# A nanobody against a bacterial DUF433 domain-containing protein

The site on this bacterial DUF433 domain-containing protein poses a problem of mixed chemistry. Its loops and helices present arginines, glutamates and exposed aromatic rings, so a binder must accommodate both signs of charge while covering nonpolar surface. The binder here is a nanobody of 112 residues.

Target sequence: MNKTMNDFIVSTPKILGGRPRINNTRVSVCSIAGWYRQGYSPEEISEQYEHLTLAQIYSALAYYHANKLEIERDIHREESEYERLLNEHHTLSKCA

Starting nanobody: EVQLVESGGGLVQAGGSLRLSCVASGIFASLNNAAWYRQPPGNERDWVATIVGKITKYADSVKGRFTVSRDNAKNTLYLQMNSLEPEDTATYYCWDKDDRIWGQGTLVTVSS

The predicted pose of the binder on its target:
């Protein structure tokens, strides 16, 4: 089965753990969606990234809206992993 | 497969300066969404500074003294630390938010 969706958004098993990303970059849909959820317009988001086009950003946002549960789960997981890593490191450094 | 390597740590006198580097390597590696954290001896890992796109943010304790920057051509994140205080003594870690990985850390010791 051909899983190529378009030229802009791809998933590759060993890049970002297979998470959806802008093709030829390590910029995830999750990252773009994160900006959007904070109230940034696509144009404002493009100002934050060297050489990303509006087409790439709109494609990431289109993917986000089409796959909202998946991407929002990924955003939540990112926050949870961060908290877990902090607790894990704190525990290791507490009592050698 | 992205790897982060911090460098630039060492012993410095209070009031001194250091510049830390974090080099990212791997296919399409970048540090567009990245942060510096630090872990003082025997304490929790604390947030220091973040760079996301072109937006930078700093912890209150380092604001005005530390500057985060990125050189995209070198895939390198920098932390310029000025007016160092003994309380800045810690192992400094680079965090890549997109890949969800830490570097191994670089030790900064500020003597009084």
């Amino acid at each position: 089965m051909n899983k190529t969706m378009n030229d802009f958004i791809v998933s590759t098993p060993k890049i970002l753990g297979g998470r959806p990303r802008i093709n030829n970059t390590r910029v995830s849909v999750c990252s773009i969606a994160g900006w959007y959820r904070q109230g940034y317009s696509p144009e404002e988001i493009s100002e934050q990234y060297e050489h990303l086009t509006l087409a790439q950003i709109y494609s990431a946002l289109a993917y986000y809206h089409a796959n909202k549960l998946e991407i929002e789960r990924d955003i939540h997981r990112e926050e949870s992993e961060y908290e877990r890593l902090l607790n894990e490191h704190h525990t290791l450094s507490k009592c050698a | 497969e992205v790897q982060l390597v911090e460098s630039g740590g060492g012993l410095v006198q209070a009031g001194g300066s250091l510049r830390l580097s974090c080099v990212a390597s791997g296919i399409f590696a970048s540090l567009n969404n990245a942060a510096w954290y630090r872990q003082p001896p025997g304490n929790e890992r604390d947030w220091v500074a973040t760079i996301v796109g072109k937006i930078t943010k700093y912890a209150d304790s380092v604001k005005g003294r530390f500057t985060v920057s990125r050189d995209n051509a070198k895939n390198t994140l920098y932390l310029q630390m000025n007016s160092l205080e003994p309380e800045d003594t810690a192992t400094y870690y680079c965090w890549d938010k997109d890949d969800r990985i830490w570097g191994q850390g670089t030790l900064v010791t500020v003597s009084s």

All structures and changes in binding described here are predicted, not measured. Numbering is sequential along each chain and follows no antibody scheme. A script chooses the substitutions, always in the nanobody, and each design is compared with the template, the best design so far.

## 1. K97R

Lys97, in CDR3, only grazes the target's Glu78. Modeling suggests that, upon K97R, the binder retains its affinity, and the template is unchanged. Arginine keeps the positive charge and the same marginal contact, apparently gaining nothing from its broader tip.

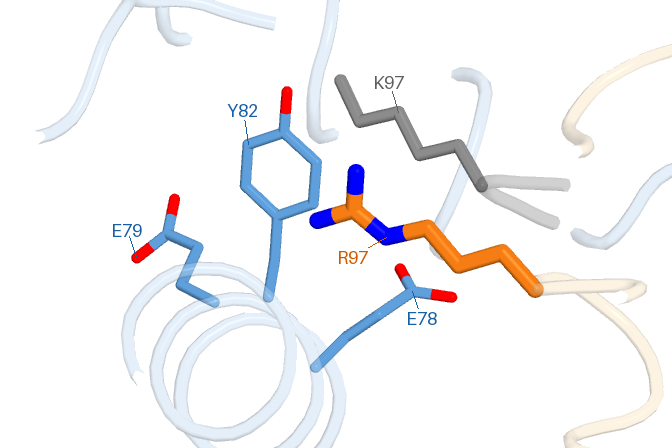
K97R near target Glu78, Glu79 and Tyr82, with the old side chain gray, the new one orange and the target's residues blue. Here and below, any dashes link polar atoms that lie close in one sampled model; the description keeps to bonds found in a majority of the models.

## 2. I27L/D99V

Ile27 in CDR1 hydrogen-bonds through its backbone to target Arg26. Asp99 in CDR3 forms a salt bridge with that arginine and lies against target Leu16. The predicted affinity with I27L/D99V trails that of the template, which stays. No reliable binding arrangement emerges. Leucine can offer the same backbone bond, whereas valine cannot form a salt bridge, making D99V the likelier cause, though neither is tested alone.

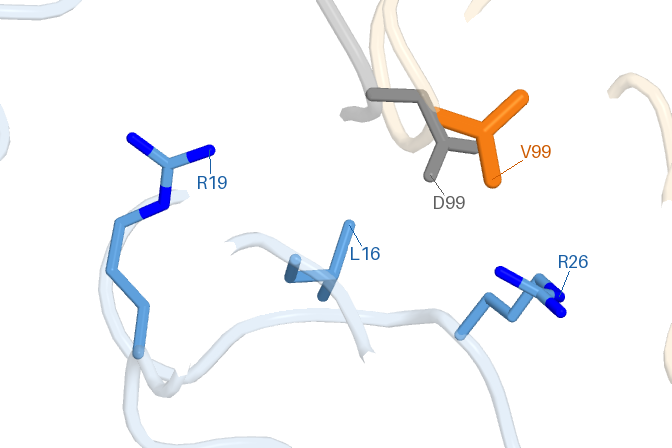
D99V with target Leu16, Arg19 and Arg26.

## 3. F28W

Phe28 in CDR1 rests against the target's Ile15, Asn24, Thr25 and Arg26. For F28W, the forecast is a probable improvement, and this design becomes the template. Tryptophan keeps those contacts and adds a hydrogen bond to the backbone of Asn24, while binder Asp99 settles against Arg26. The indole probably suits this loop surface because it combines a broad ring with an NH donor that phenylalanine lacks.

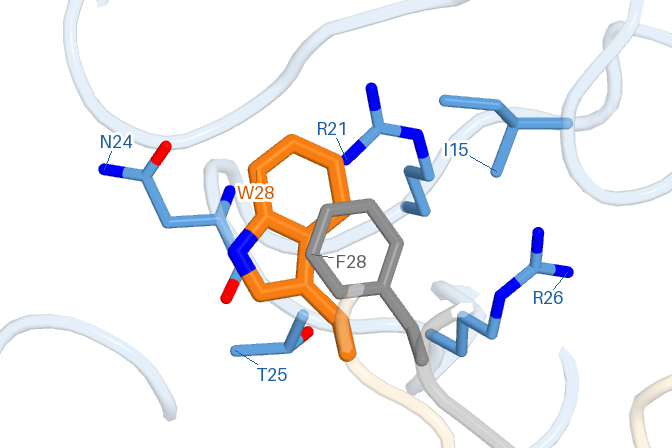
F28W among target Ile15, Arg21, Asn24, Thr25 and Arg26.

## 4. N32D/V52T

Asn32 in CDR1 contacts target Tyr49, and Val52 in CDR2 contacts target Trp35. With N32D/V52T, predicted binding improves, and both substitutions are carried forward.

Each new residue keeps its predecessor's approximate shape and its aromatic partner. Asp32 adds a hydrogen bond to target His51, plausibly because a carboxylate is a good acceptor. Elsewhere, binder Lys54 leans on target Gln48, and binder Asp98 gains hydrogen bonding to the side chain and backbone of target Ser28. The credit cannot be divided between the substitutions.

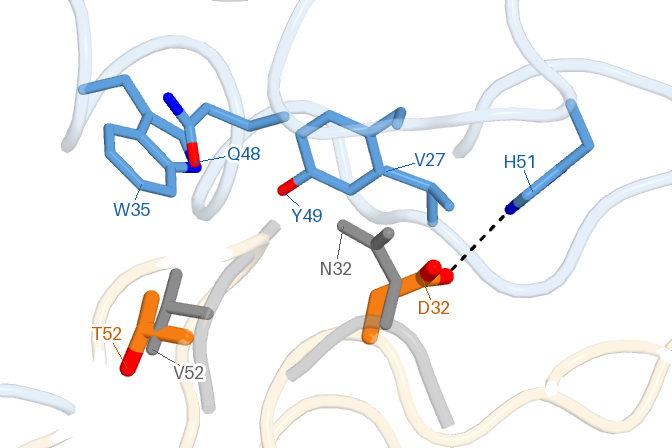
N32D/V52T with target Val27, Trp35, Gln48, Tyr49 and His51.

## 5. D32E/D98F

Asp32 engages the target's Tyr49 and His51. Asp98 in CDR3 hydrogen-bonds to target Ser28 and Ser31 and, through its own backbone, to Arg19. Modeling suggests that, upon D32E/D98F, the binder loses much of its affinity, so the pair is discarded. The complex cannot be modeled with confidence. Glutamate may overreach His51, and phenylalanine brings bulk without a hydrogen-bonding group to the serines; either could be responsible.

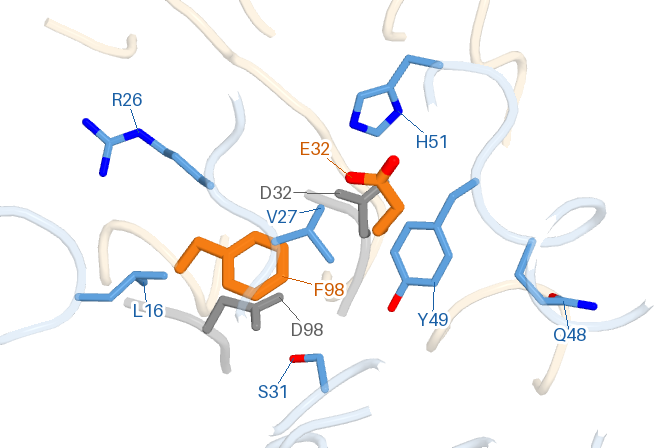
D32E/D98F with target residues including Arg26, Ser31, Tyr49 and His51.

## 6. G53A/D98Y

Gly53 in CDR2 brushes the target's Trp35 and Gln48, while Asp98 makes the polar contacts just described. The affinity predicted for G53A/D98Y falls far below that of the template, which is kept. Again the binder's placement is uncertain. Both aromatic replacements of Asp98 accompany large losses, suggesting that a ring fits poorly even with a hydroxyl, although alanine could also strain the loop at Gly53.

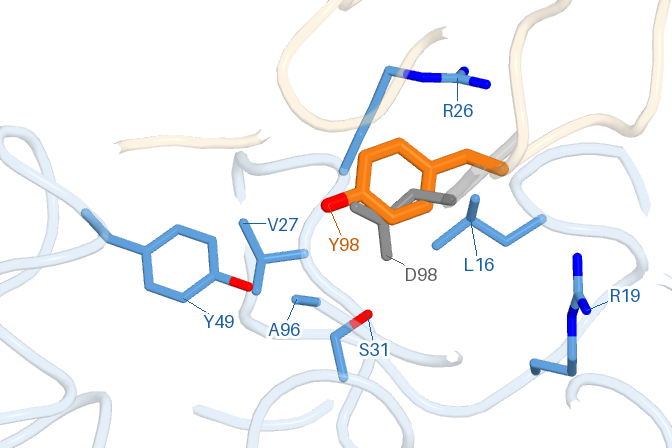
D98Y with target residues including Leu16, Arg19, Arg26 and Ser31.

## 7. W28F/K97A

Trp28 covers the target's Ile15, Arg21, Asn24, Thr25 and Arg26 and bonds to the Asn24 backbone. Lys97 now lies against target Glu78. W28F/K97A is predicted to be a wash, and the template stands.

Phe28 gives up the hydrogen bond and the Arg21 contact, and Ala97 has no lasting partner. The binder repositions, its Asp98 releasing target Ser28 and its Asp99 leaving target Leu16. These losses do not explain the level result. Removing the lysine may offset them, or tryptophan may matter less in this background.

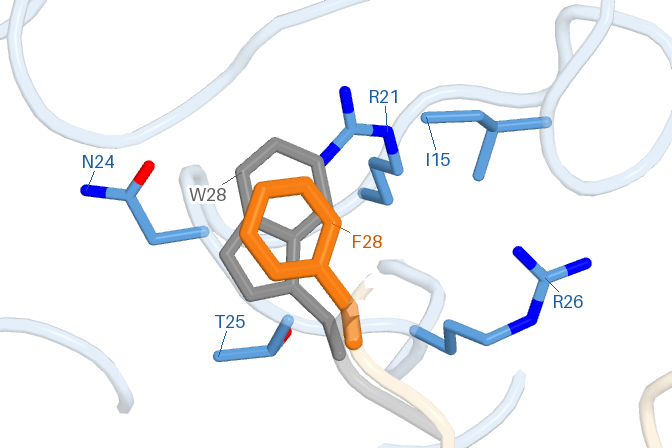
W28F among target Ile15, Arg21, Asn24, Thr25 and Arg26.

## 8. S30T

Ser30 in CDR1 makes only glancing contact with target His51. With S30T, predicted binding holds steady, and the template keeps its serine. Threonine, larger by a methyl group, sits more fully against the histidine. However, binder Trp28 loses target Arg21 and binder Asp98 loses target Ser28, which may cancel the local gain.

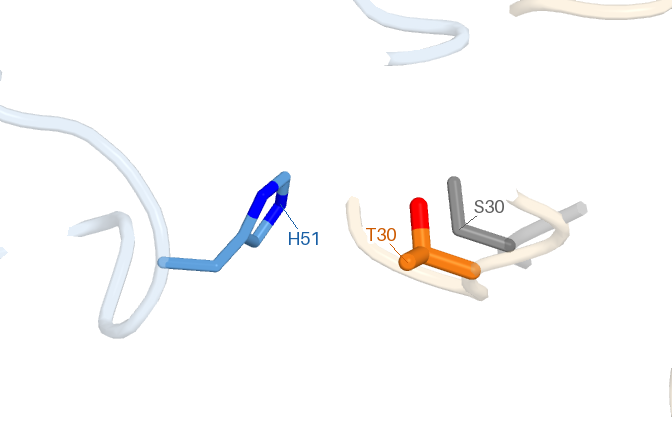
S30T beside target His51.

## 9. K97V/R100K

Lys97 contacts target Glu78. Arg100, also in CDR3, forms a salt bridge with target Asp74 but presses against the like-charged Arg19. Modeling suggests that, upon K97V/R100K, the binder gains affinity, making this the new template.

The binder adjusts its position, and Lys100 bridges to target Glu78 and Glu81, while Val97 skims target Tyr82 and Ser93. Binder Lys54 no longer leans on Gln48, and the bonds from Asp98 to target Ser28 lapse. Better placement of the positive charge is a plausible reason for the gain, though valine's share is unknown.

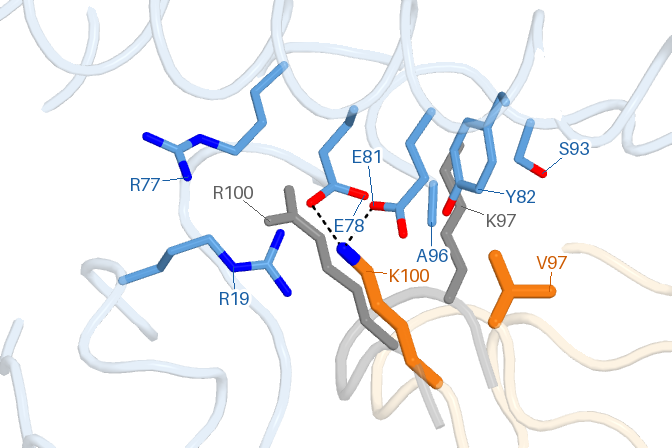
K97V/R100K with target residues including Arg19, Glu78, Glu81, Tyr82 and Ser93.

## 10. D32G/T52I

Asp32 contacts the target's Tyr49 and His51, and Thr52 meets its Trp35. The affinity computed for D32G/T52I lies far below the template's, and neither substitution is kept. Gly32 has no persistent contact, while Ile52 still reaches Trp35. The binder moves, and its framework Trp47 parts from target Leu92. Losing the aspartate's interactions is a likely cost, and the bulkier isoleucine may add to it.

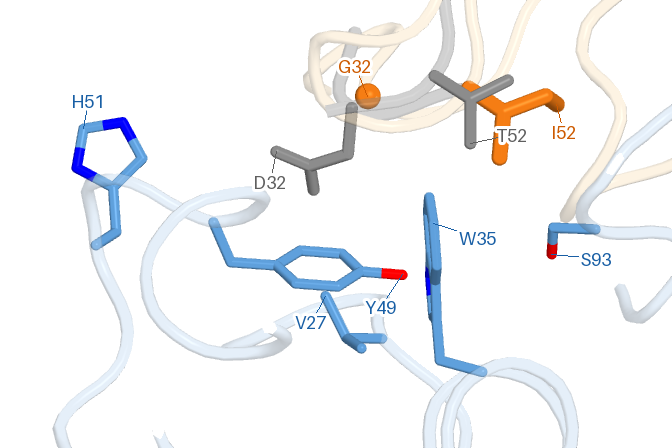
D32G/T52I with target residues including Trp35, Tyr49 and His51.

## 11. K54P/D99W

Lys54 in CDR2 hydrogen-bonds to the backbone of target Glu47 and, through its own backbone, to Gln48. Asp99 pairs with target Arg26. For K54P/D99W, the forecast is a probable severe impairment, so the template remains. No dependable model of the complex results. Proline has neither an amine tip nor a backbone NH, and tryptophan has no negative charge, so separate polar anchors are probably lost together.

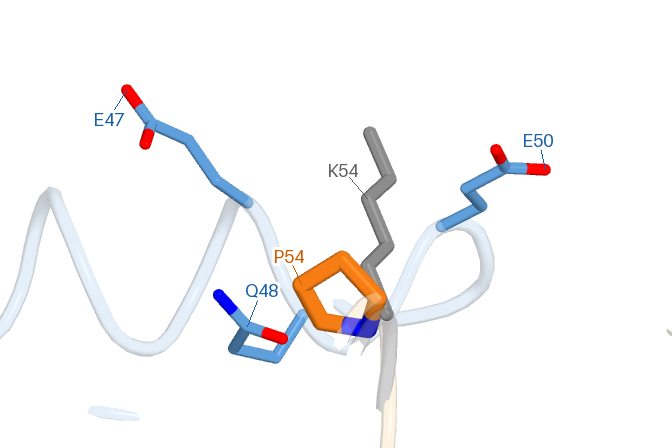
K54P, laid onto the earlier design's pose, with target Glu47, Gln48 and Glu50.

## 12. D98S/D99H

Asp98 bonds to the target's Arg19 and Ser31, and Asp99 forms the salt bridge to its Arg26. With D98S/D99H, predicted binding deteriorates sharply, and both aspartates are retained. The variant finds no convincing placement. Serine and histidine can both hydrogen-bond, which suggests that polarity alone cannot replace negative charge near these arginines.

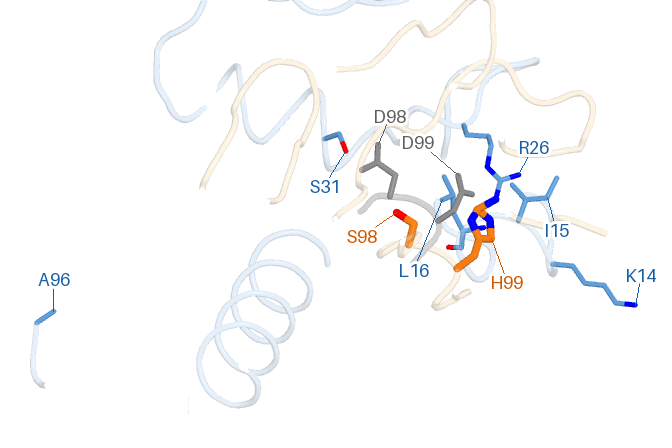
D98S/D99H with target residues including Leu16, Arg26 and Ser31.

## 13. D32G/D99F

Asp32 serves the target's Tyr49 and His51, and Asp99 its Arg26. Modeling suggests that, upon D32G/D99F, the binder loses a great deal of affinity, leaving the template in place. The binding geometry is unresolved. A phenyl ring can stack with arginine but cannot balance its charge. D32G also features in an earlier large loss, however, so phenylalanine cannot take sole blame.

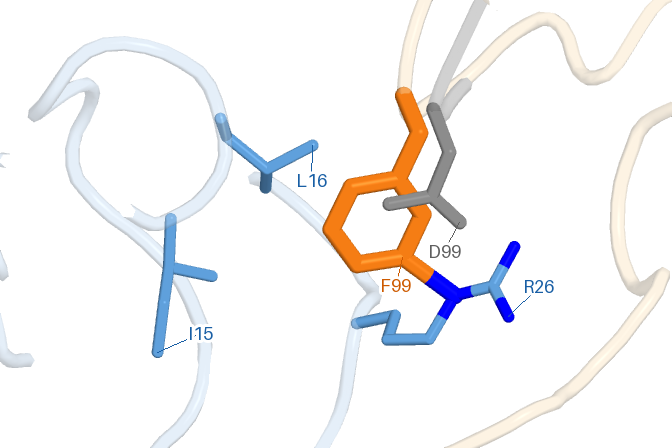
D99F with target Ile15, Leu16 and Arg26.

## 14. K54S

Lys54 hydrogen-bonds to the target's Glu47 and Gln48. The predicted affinity with K54S trails the template's by a wide margin, and lysine stays. No trustworthy complex is obtained. Since serine keeps an ordinary backbone, this lone substitution points to the side chain: lysine's reach toward Glu47, its charge in an acidic neighborhood, or both.

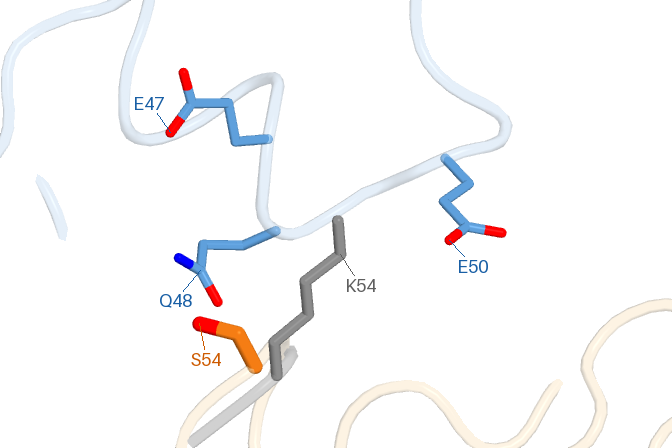
K54S, laid onto the earlier design's pose, with target Glu47, Gln48 and Glu50.

## 15. T52P

Thr52 rests against target Trp35. T52P is predicted to be a major impairment and is not carried forward. Proline still touches Trp35, but the binder sits differently: its Glu44 and Trp95 gain contact with target His89 and Leu85, respectively, while its Trp47 loses Leu92. Proline's rigid ring may distort CDR2 in a way that the new contacts cannot repay.

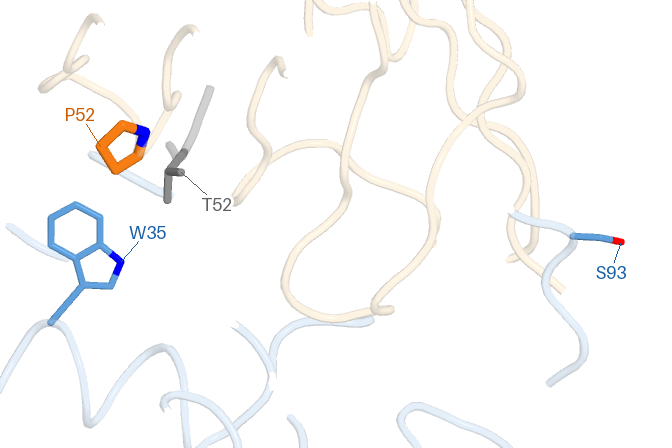
T52P with target Trp35 and Ser93.

## 16. S30T/Y58Q

Ser30 grazes target His51, and Tyr58 in CDR2 has no sustained contact with the target. With S30T/Y58Q, predicted binding improves, and both substitutions are adopted.

Thr30 fits more closely against His51, Gln58 finds no regular partner, and binder Trp47 loses target Leu92. The contacts do not readily explain the gain. S30T alone is neutral on an earlier template, so the benefit may come from Y58Q, the combination or the changed background.

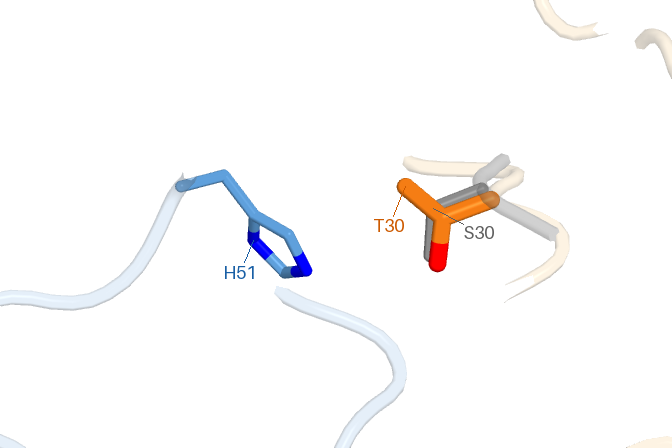
S30T beside target His51.

## What the target wants from a binder

The best design carries F28W/S30T/N32D/V52T/Y58Q/K97V/R100K. It has a confidently modeled interface and is predicted to bind far better than the starting nanobody.

Final nanobody: EVQLVESGGGLVQAGGSLRLSCVASGIWATLDNAAWYRQPPGNERDWVATITGKITKQADSVKGRFTVSRDNAKNTLYLQMNSLEPEDTATYYCWDVDDKIWGQGTLVTVSS

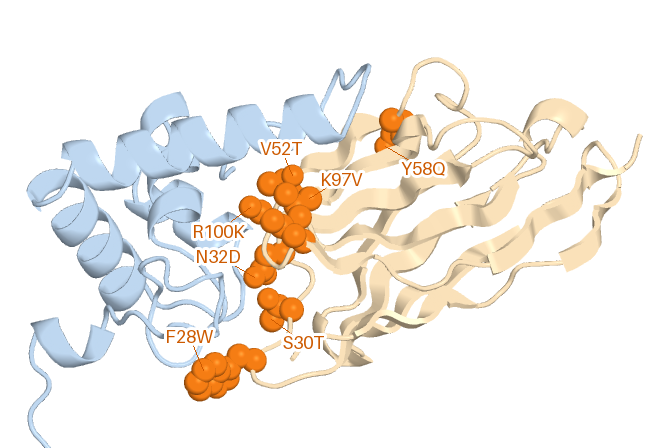
The final complex, with the target pale blue, the binder pale orange and side chains that differ from the start as orange spheres.

The predictions favor a binder built around target Arg26, which meets the binder's Val2, the backbone of Ile27, an aromatic ring at 28 and a carboxylate at 99. Tryptophan at 28 adds a bond to target Asn24, though its advantage may depend on context. CDR3 does best with aspartates at 98 and 99 and lysine at 100, facing target Glu78 and Glu81. Position 97 appears tolerant.

Across the site, the predictions favor compact side chains beside the target's rings: Asp32 at Tyr49 and His51, Thr30 at His51, and Thr52, alongside Ile55, at Trp35. Binder Lys54 supplies a long, positive side chain near target Glu47. Binder Asn72 and Trp95, both untested, add contacts with target Glu50 and Leu85, respectively.

The clearest changes to avoid are serine at binder position 54 and proline at 52, each predicted to be very costly alone. Every design that replaces Asp32, Asp98 or Asp99 also fares worse, always with more than one substitution, so the predictions favor keeping these short acidic side chains over trading them for neutral, longer or bulkier ones.